The target, uncharacterized protein MJ0123 from Methanocaldococcus jannaschii: MKINENKKDIKDIVNEILISLNINESINIEIKPMKQKIASFSFKTKTLRLNKYVVENFDEELLHYIILHELIHFKIKSINHGIKFENELRNYFSKNECDEIELKIIQKLI

The starting antibody Fv: VH: QVQLVQSGAEVKKPGASVKVSCKASGYTGLFDRFHWVRQAPGQGLEWMGYIFPASGVTKYNEKFKGKATMTSDTSASTAYMELSSLRSDDTAVYYCARNSGRYRAADYWGQGTTVTVSS VL: DIVMTQSPSTLSASVGDRVTITCKASQSVSKYLAWYQQKPGKAPKLLISDASTLASGVPSRFSGSGSGTEFTLTISSLQPDDFATYFCQQYYDLPFTFGQGTKLEIK

Here is the predicted structure of the unmutated complex.
Amino acid sequence: MKINENKKDIKDIVNEILISLNINESINIEIKPMKQKIASFSFKTKTLRLNKYVVENFDEELLHYIILHELIHFKIKSINHGIKFENELRNYFSKNECDEIELKIIQKLI
Amino acid sequence: QVQLVQSGAEVKKPGASVKVSCKASGYTGLFDRFHWVRQAPGQGLEWMGYIFPASGVTKYNEKFKGKATMTSDTSASTAYMELSSLRSDDTAVYYCARNSGRYRAADYWGQGTTVTVSS
Amino acid sequence: DIVMTQSPSTLSASVGDRVTITCKASQSVSKYLAWYQQKPGKAPKLLISDASTLASGVPSRFSGSGSGTEFTLTISSLQPDDFATYFCQQYYDLPFTFGQGTKLEIK
């Protein structure tokens, strides 16, 4: 059976990533102006914060990567970018794919 | 359950181009890729590249840059690969394949499209 | 490019035999290795992902092991349906690469 997908908004993107990561907990999503960060996750309030400029102006590749990156921290319950984080990220992207995406993110912030 | 149905066999002359389609039934996730894989007669499998339908991003094996162009139409759940400036050594079966979710191995394959290039 | 080398290139075996096919990577691919089965005129079929995870619907007589640079596919008791060509593939880093294949023939 063929399924038509409507255009996704940020909430739908976040939900798809939560499902893919097998995260069954609900989280809060905030989109707001941010001066110092493109995104963050608060463990205490279970809140994913996304920079309003990023949500509105970054292409979908970068946005999907940024949201995945933050939600991996929630899944592993750690802010560290060590082996555990790397292993989770590498289930989705190879090293050179990550390097390319991260360079694009840096370039858009300059 | 996902099925990948490819367009039919093509016979082309050298210098022509061909566009192969791969229509997916079922759900396609944010991180799913459509891969293209070549198999020349009697030969093994050769990865050509992929496209992310959700973002339109492509990655090519350097060997096929300038030869292959990969696109997608998300509303039609269809991936395309165009081969340009065909030569006789482009004769092969061309497969599309899809990985699903966090499993990056290709778990769904199209039936293949035979492209024959002869004068 | 990461070169994937399979051995043997051809393997003759009888129904009921235990067979093992190896795949060696020119550098570590961690667990990111798949095994595919291909019958003449058909598309490849995924057997094993992430070195050892059996794909949905694949008989339990198939198993995979290994990590890093050396991997094996094992068929514990060969069935008539298993005579095919087998390919390994790494998806650790771009470009993704296949082994040259192992043809499993009836003895």

The site is mostly helical. Target I13, I17, H64, Y92 and F93 form a largely hydrophobic patch under VH L30 and VH F31. CDR-H2 meets the acidic E60, E61 and E97, while CDR-H3 and VL follow the stretch from R90 to E97. Binder residues carry VH or VL, unprefixed residues are the target's, and numbering is sequential along each chain. None of these binders has been made or assayed, so structures and outcomes alike are predictions.

The first variant is VH F52R + VH V57I + VL D93N. The old residues rest against F93, E61 and N96 respectively, the aspartate also hydrogen bonding to the N96 backbone. Predicted binding is greatly enhanced, and this becomes the working design. VH R52 hydrogen bonds to H64, the other two keep their partners, and VL Y92 gains a backbone bond with K95. Adding a positive charge and removing a negative one probably suits this acidic surface, though no single edit can claim the gain.

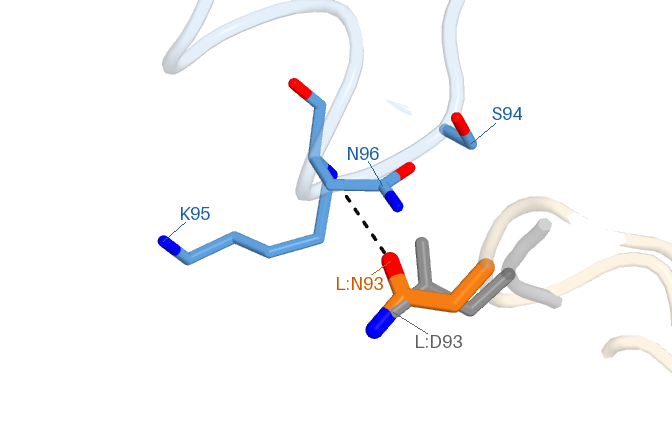
VL D93N beside S94, K95 and N96, with the old side chain gray, the new one orange and target residues blue. The close-ups each come from a single predicted structure, whose polar contacts are dashed; a bond that most other predictions lack is treated as absent in the text.

Next is VL K31I + VL Y91R + VL F96W. The lysine has no steady partner, the tyrosine grazes S94, and the phenylalanine packs against it. The computed trend in binding is flat, so the working design stays. VL R91 bonds to the R90 backbone, but VL W96 leaves S94, the pose shifts, and CDR-H1 loses hydrogen bonds to E16. Gains and losses may cancel.

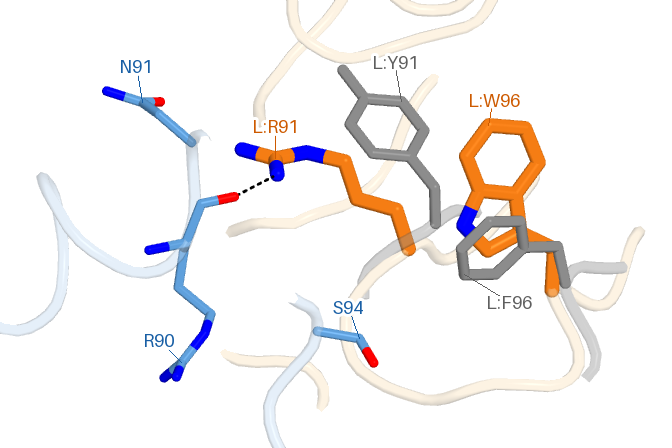
VL Y91R and VL F96W with target R90, N91 and S94.

VH S55Y + VL Y32T + VL Y92Q replaces a serine lying against E60 and E61, and tyrosines on R90 and K95. After these edits, the Fv is expected to bind far more loosely, and they are dropped. VH Y55 reaches K8, E60 and H64 in a shifted pose, VL T32 loses R90, and VL Q92 keeps K95. The new CDR-H2 ring may displace the binder, while threonine seems too short to cover R90.

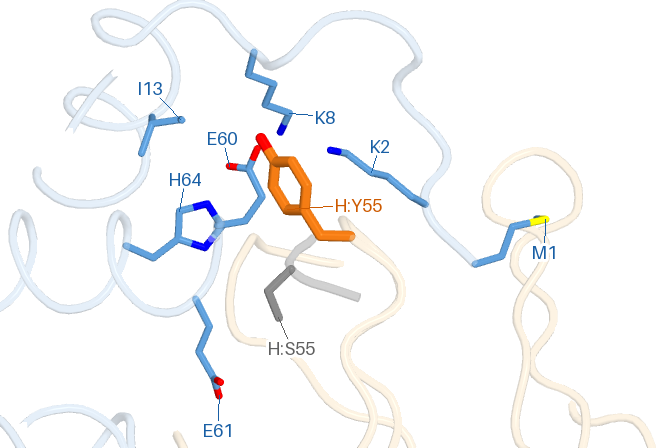
VH S55Y among target residues including K8, E60, E61 and H64.

In VH A54K + VH S55N + VH R102S, the outgoing alanine skims E60 and H64, and the serine meets E60 and E61. The CDR-H3 arginine lies on S20 and Y92 and pairs with E88, close to the like-charged K75. The edits leave predicted binding about as strong as before and are not kept. VH K54 forms a salt bridge with E16, perhaps offset by the faint contacts of VH N55 and VH S102.

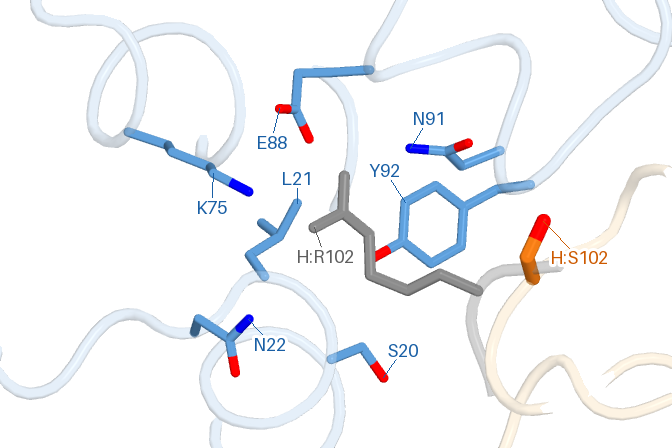
VH R102S near target S20, K75, E88 and Y92.

VH N99Y + VH R102T + VH R104G changes a noncontacting asparagine and both CDR-H3 arginines. VH R104 bonds to the R90 backbone and lies along N91 to S94. Once these edits are in, modelled affinity is lower, so they are discarded. VH Y99 finds no partner, VH T102 only brushes N91, and VH G104 bonds to it through its backbone. Removing both long side chains probably gives up too much surface, and glycine may loosen the loop.

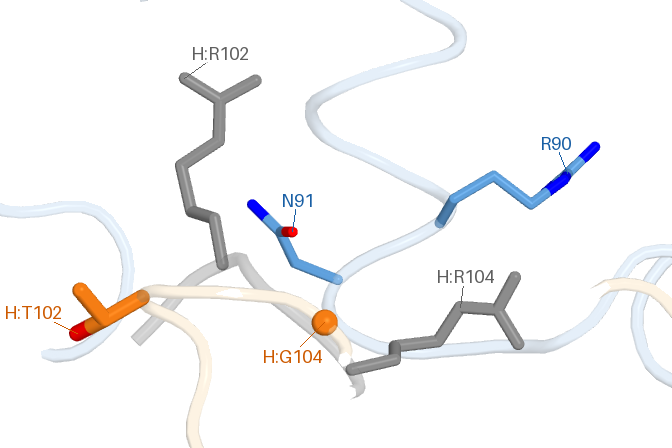
VH R104G and VH R102T near R90 and N91, with the old binder overlaid on the new pose.

Consider VH A54K + VH R104P + VL Y91R. The alanine and tyrosine make only glancing contacts, whereas the arginine spans R90 to S94. Predicted binding is slightly enhanced, and all three edits enter the working design. VH K54 again pairs with E16, and VH K59 picks up E61, while VH P104 and VL R91 hardly touch the target. The salt bridges may help, and proline may stiffen CDR-H3 enough to compensate for the lost arginine.

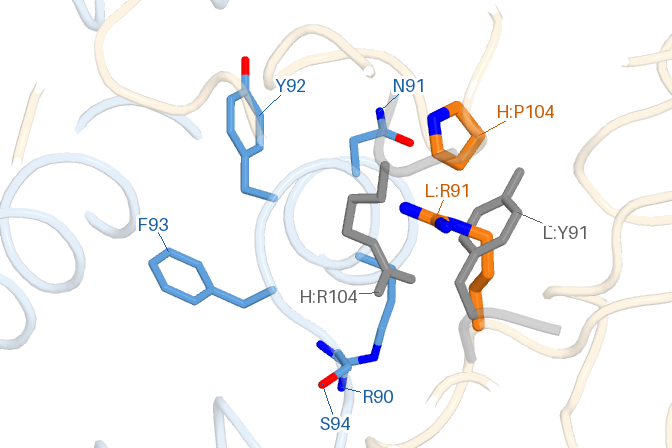
VH R104P and VL Y91R along target R90 to S94.

VH R33Q + VH P104Y + VL Y32Q removes an arginine bonded to the N91 and Y92 backbones, the proline near N91, and a tyrosine that bonds to N87 and covers R90. Computed binding moves in neither direction, and nothing is kept. VH Q33 barely reaches Y92 and VL Q32 retains only R90, but VH Y104 packs and hydrogen bonds with N91, which may balance those losses.

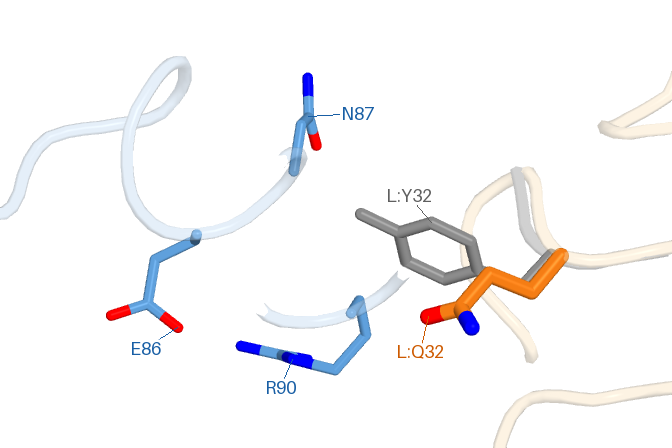
VL Y32Q beside target E86, N87 and R90.

With VH G101P + VH R102S + VL F96W, out go a glycine skimming S20, N91 and Y92, an arginine contacting L21, E88, N91 and Y92, and the phenylalanine on S94. The Fv is predicted to bind slightly tighter, making this the working design. VH P101 packs against Y92, while the other new residues have no steady contact. A second proline may help preshape the loop, and serine removes a positive charge near K75, at the price of the E88 salt bridge.

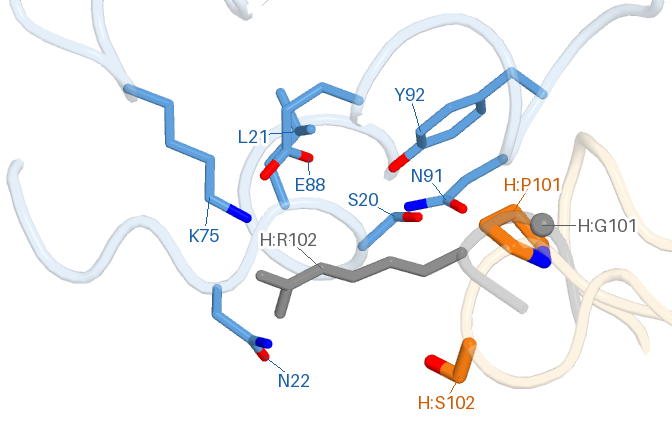
VH R102S and VH G101P near target K75, E88, N91 and Y92.

In VH P104G + VH A106L + VL V29I, only the proline starts with a partner, N91, against which it now packs. The edits are expected to render the binder slightly weaker, and the working design stands. Glycine barely reaches N91, the two aliphatic replacements contact no target residue, and VH P101 comes off Y92. A more flexible CDR-H3 could explain this.

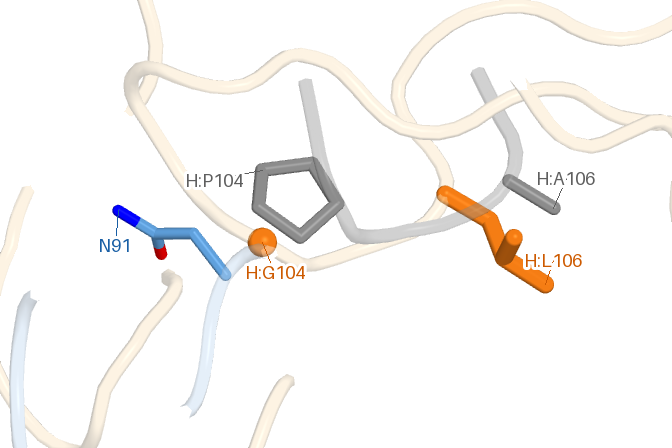
VH P104G and VH A106L with target N91.

VH T28I + VH R33Q + VH P104G alters a noncontacting threonine, the arginine bonded to the Y92 backbone, and the proline on N91. With these in place, predicted affinity is about unchanged, and they are not adopted. None of the new residues holds the target steadily, but VH R52 switches from H64 to the Y92 backbone and VH K59 pairs with E97. Neighbors appear able to cover for VH R33.

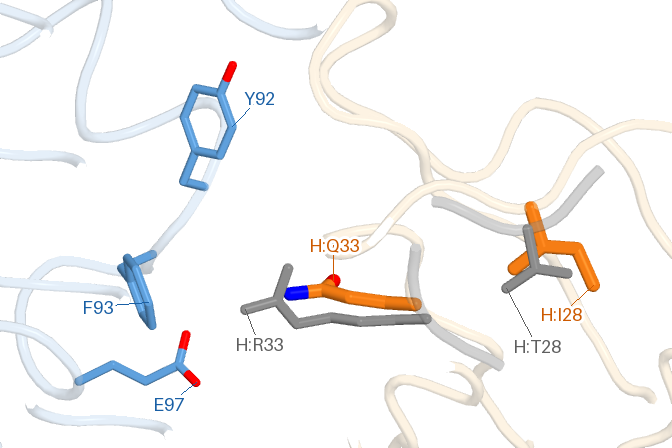
VH R33Q and VH T28I with target Y92, F93 and E97.

Now take VH I57H + VH P104N + VL L94Y, whose original side chains sit on E61, N91 and E97 respectively. Modelled binding is diminished, so the variant is set aside. All three keep those partners, with VH N104 adding a bond to the R90 backbone and VL Y94 adding S94. However, the salt bridges from VH K54 to E16 and VH K59 to E61 disappear, which may outweigh the new contacts.

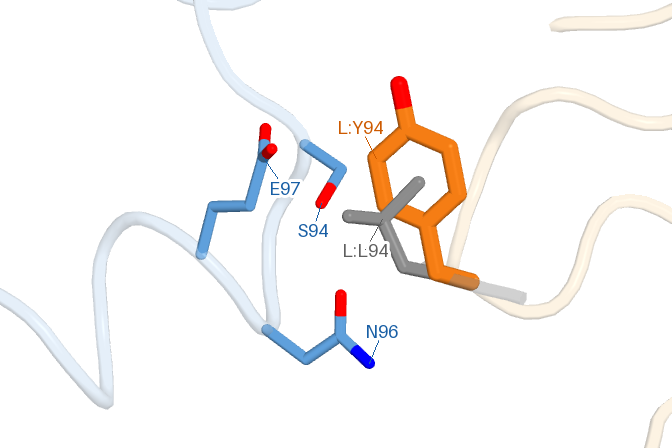
VL L94Y beside target S94, N96 and E97.

VH R33Q + VH P104G + VL V29I again replaces the arginine on the Y92 backbone and the proline on N91, along with a noncontacting valine. The predicted direction for binding is level, and the working design is retained. The new residues contribute little contact, yet VH R52 again takes over the Y92 backbone and VH K59 finds E97, suggesting the same compensation.

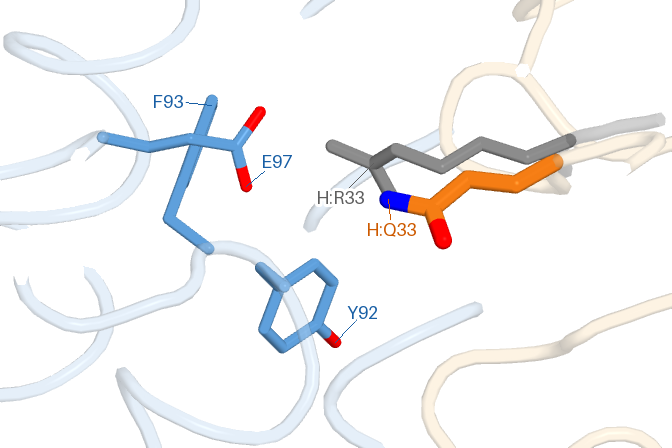
VH R33Q facing target Y92, F93 and E97.

VH R33Q + VH P101T + VL K31N changes two residues touching Y92 and a lysine that grazes N87. Afterward the Fv is expected to bind much as before, so nothing carries forward. VH T101 still packs against Y92, VL N31 has no partner, and VH R52 again stands in for the lost arginine. In this combination, proline does not seem essential for covering Y92.

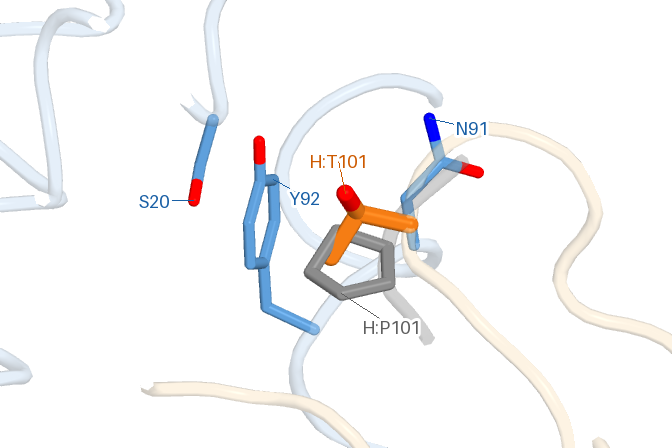
VH P101T near target S20, N91 and Y92.

In VL K31H + VL Y32L + VL N93L, the old lysine skims N87, while the tyrosine and asparagine hydrogen bond to N87 and the N96 backbone. The binder comes out about equally strong in the prediction, and the edits are left out. The histidine still skims N87. Both hydrogen bonds go, but VL L32 covers R90 and VL L93 lies against K95 and N96, so packing may be enough at these positions.

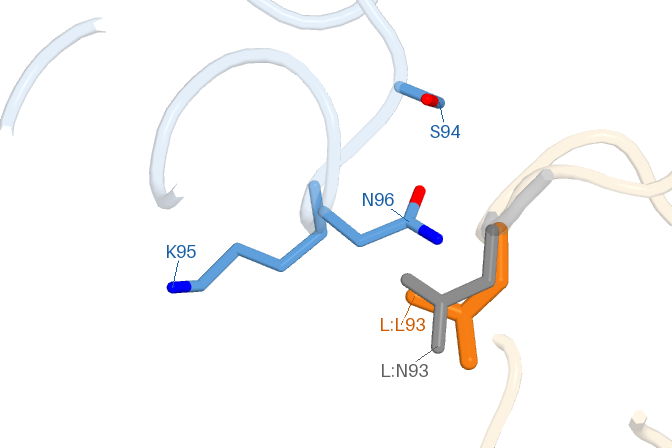
VL N93L alongside target S94, K95 and N96.

VH R33W + VH R52H + VH S100R replaces the arginines bonded to the Y92 backbone and H64, plus a serine just touching N91. Once these are in, computed affinity is far lower, and the variant is rejected. No reliable pose emerges, so contacts cannot explain the result. One possibility is that removing VH R33 together with its apparent backup, while adding bulk, is more than the interface can absorb.

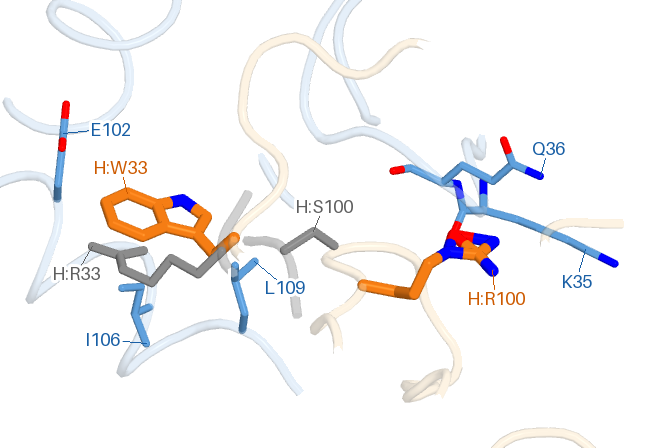
VH R33W and VH S100R with target K35, Q36, E102, I106 and L109, the old binder overlaid on the new pose.

Here the edits are VH L30K + VH F31L + VH P104S. The leucine covers I13, E16 and H64, the phenylalanine sits among I17, H64, Y92 and F93, and the proline meets N91. Predicted binding is diminished, and the working design holds. VH K30 keeps only E16, VH L31 loses F93, VH S104 barely meets N91, and the VH K54 salt bridge breaks. A charge and a smaller side chain probably fill the hydrophobic patch less well.

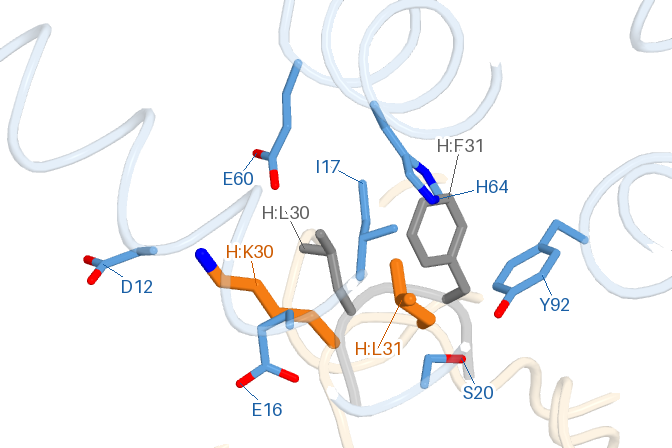
VH F31L and VH L30K near target E16, I17, H64 and Y92.

VH I57R + VL Y32L + VL R91Y swaps the isoleucine on E61, the tyrosine on N87 and R90, and an arginine now bonded to the R90 backbone. Computed binding heads sharply downward, so none is kept. VH R57 pairs with E61, E97 and E100 but approaches K104, VL L32 keeps R90, and VL Y91 loses it. Since VL Y32L is tolerated in another combination, suspicion falls on the other two edits. Extra salt bridges need not repay the cost of desolvating and crowding charges.

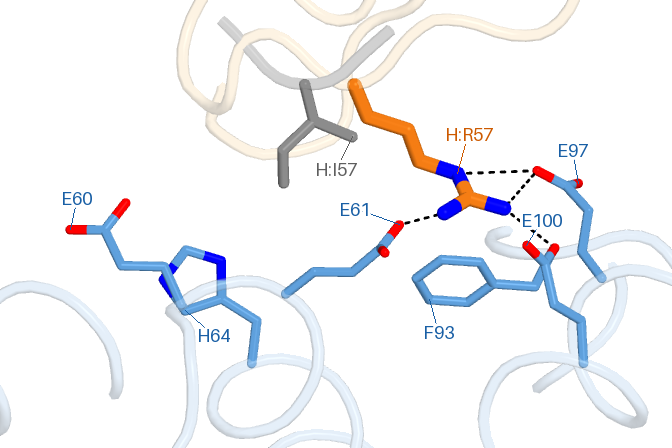
VH I57R among target residues including E61, E97 and E100.

VH S100N + VH S102D + VH P104G changes a serine grazing N91, another with no partner, and the proline on N91. The Fv is then predicted to bind slightly more loosely, and the edits are dropped. None of the replacements makes steady contact, and VH P101 leaves Y92. That loss marks both weaker VH P104G variants and neither neutral one, so glycine may cost something mainly when the loop slips off Y92.

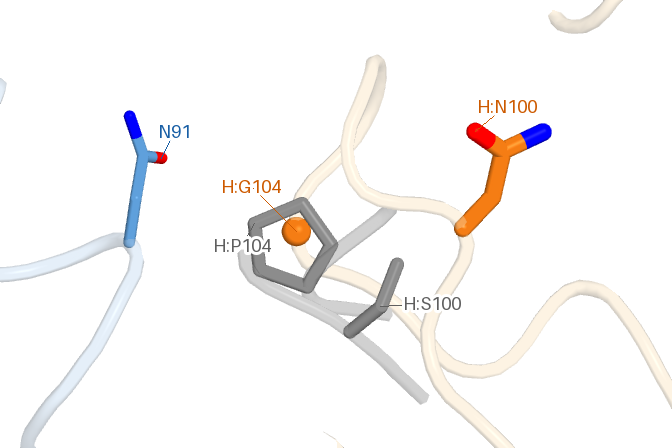
VH P104G and VH S100N with target N91.

The best design overall carries VH F52R + VH A54K + VH V57I + VH G101P + VH R102S + VH R104P + VL Y91R + VL D93N + VL F96W, and is predicted to bind far better than the start.

Its sequence: VH: QVQLVQSGAEVKKPGASVKVSCKASGYTGLFDRFHWVRQAPGQGLEWMGYIRPKSGITKYNEKFKGKATMTSDTSASTAYMELSSLRSDDTAVYYCARNSPSYPAADYWGQGTTVTVSS VL: DIVMTQSPSTLSASVGDRVTITCKASQSVSKYLAWYQQKPGKAPKLLISDASTLASGVPSRFSGSGSGTEFTLTISSLQPDDFATYFCQQRYNLPWTFGQGTKLEIK

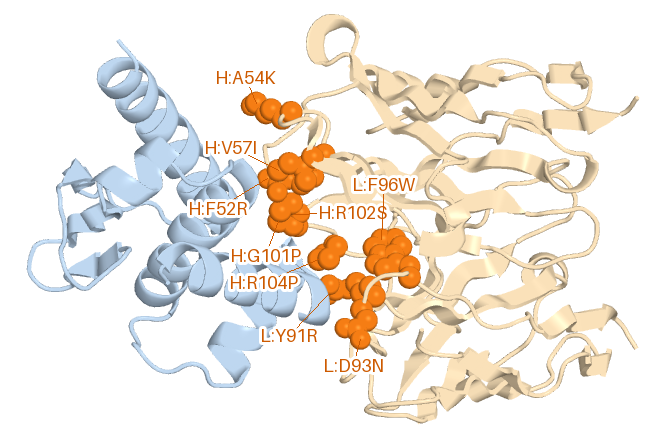
The final complex, with the target pale blue, the binder pale orange and side chains that differ from the start as orange spheres.

The predictions favor a hydrophobic center with well-placed positive charges around it, although grouped edits make each assignment an inference. VH L30 and VH F31 supply aliphatic and aromatic bulk for I13, I17, H64, Y92 and F93. In CDR-H2, the favored arrangement is VH R52 on H64, VH K54 on E16, VH I57 and VH K59 on E61, and VH Y50 on E97.

CDR-H3 can be compact, with VH P101 (or threonine) covering Y92 and VH P104 against N91. The favored light chain offers VL R91 to the R90 backbone and has a side chain at VL 32 long enough to cover R90, while VL 92 to 94 hydrogen bond along K95 and N96.

The predictions argue against combinations that put a large ring at VH 55 while shortening VL 32, weaken the CDR-H1 hydrophobic pair, replace both VH R33 and VH R52, or add arginine at VH 57 while giving up VL R91. Glycine at VH 104 appears only in neutral or weaker variants.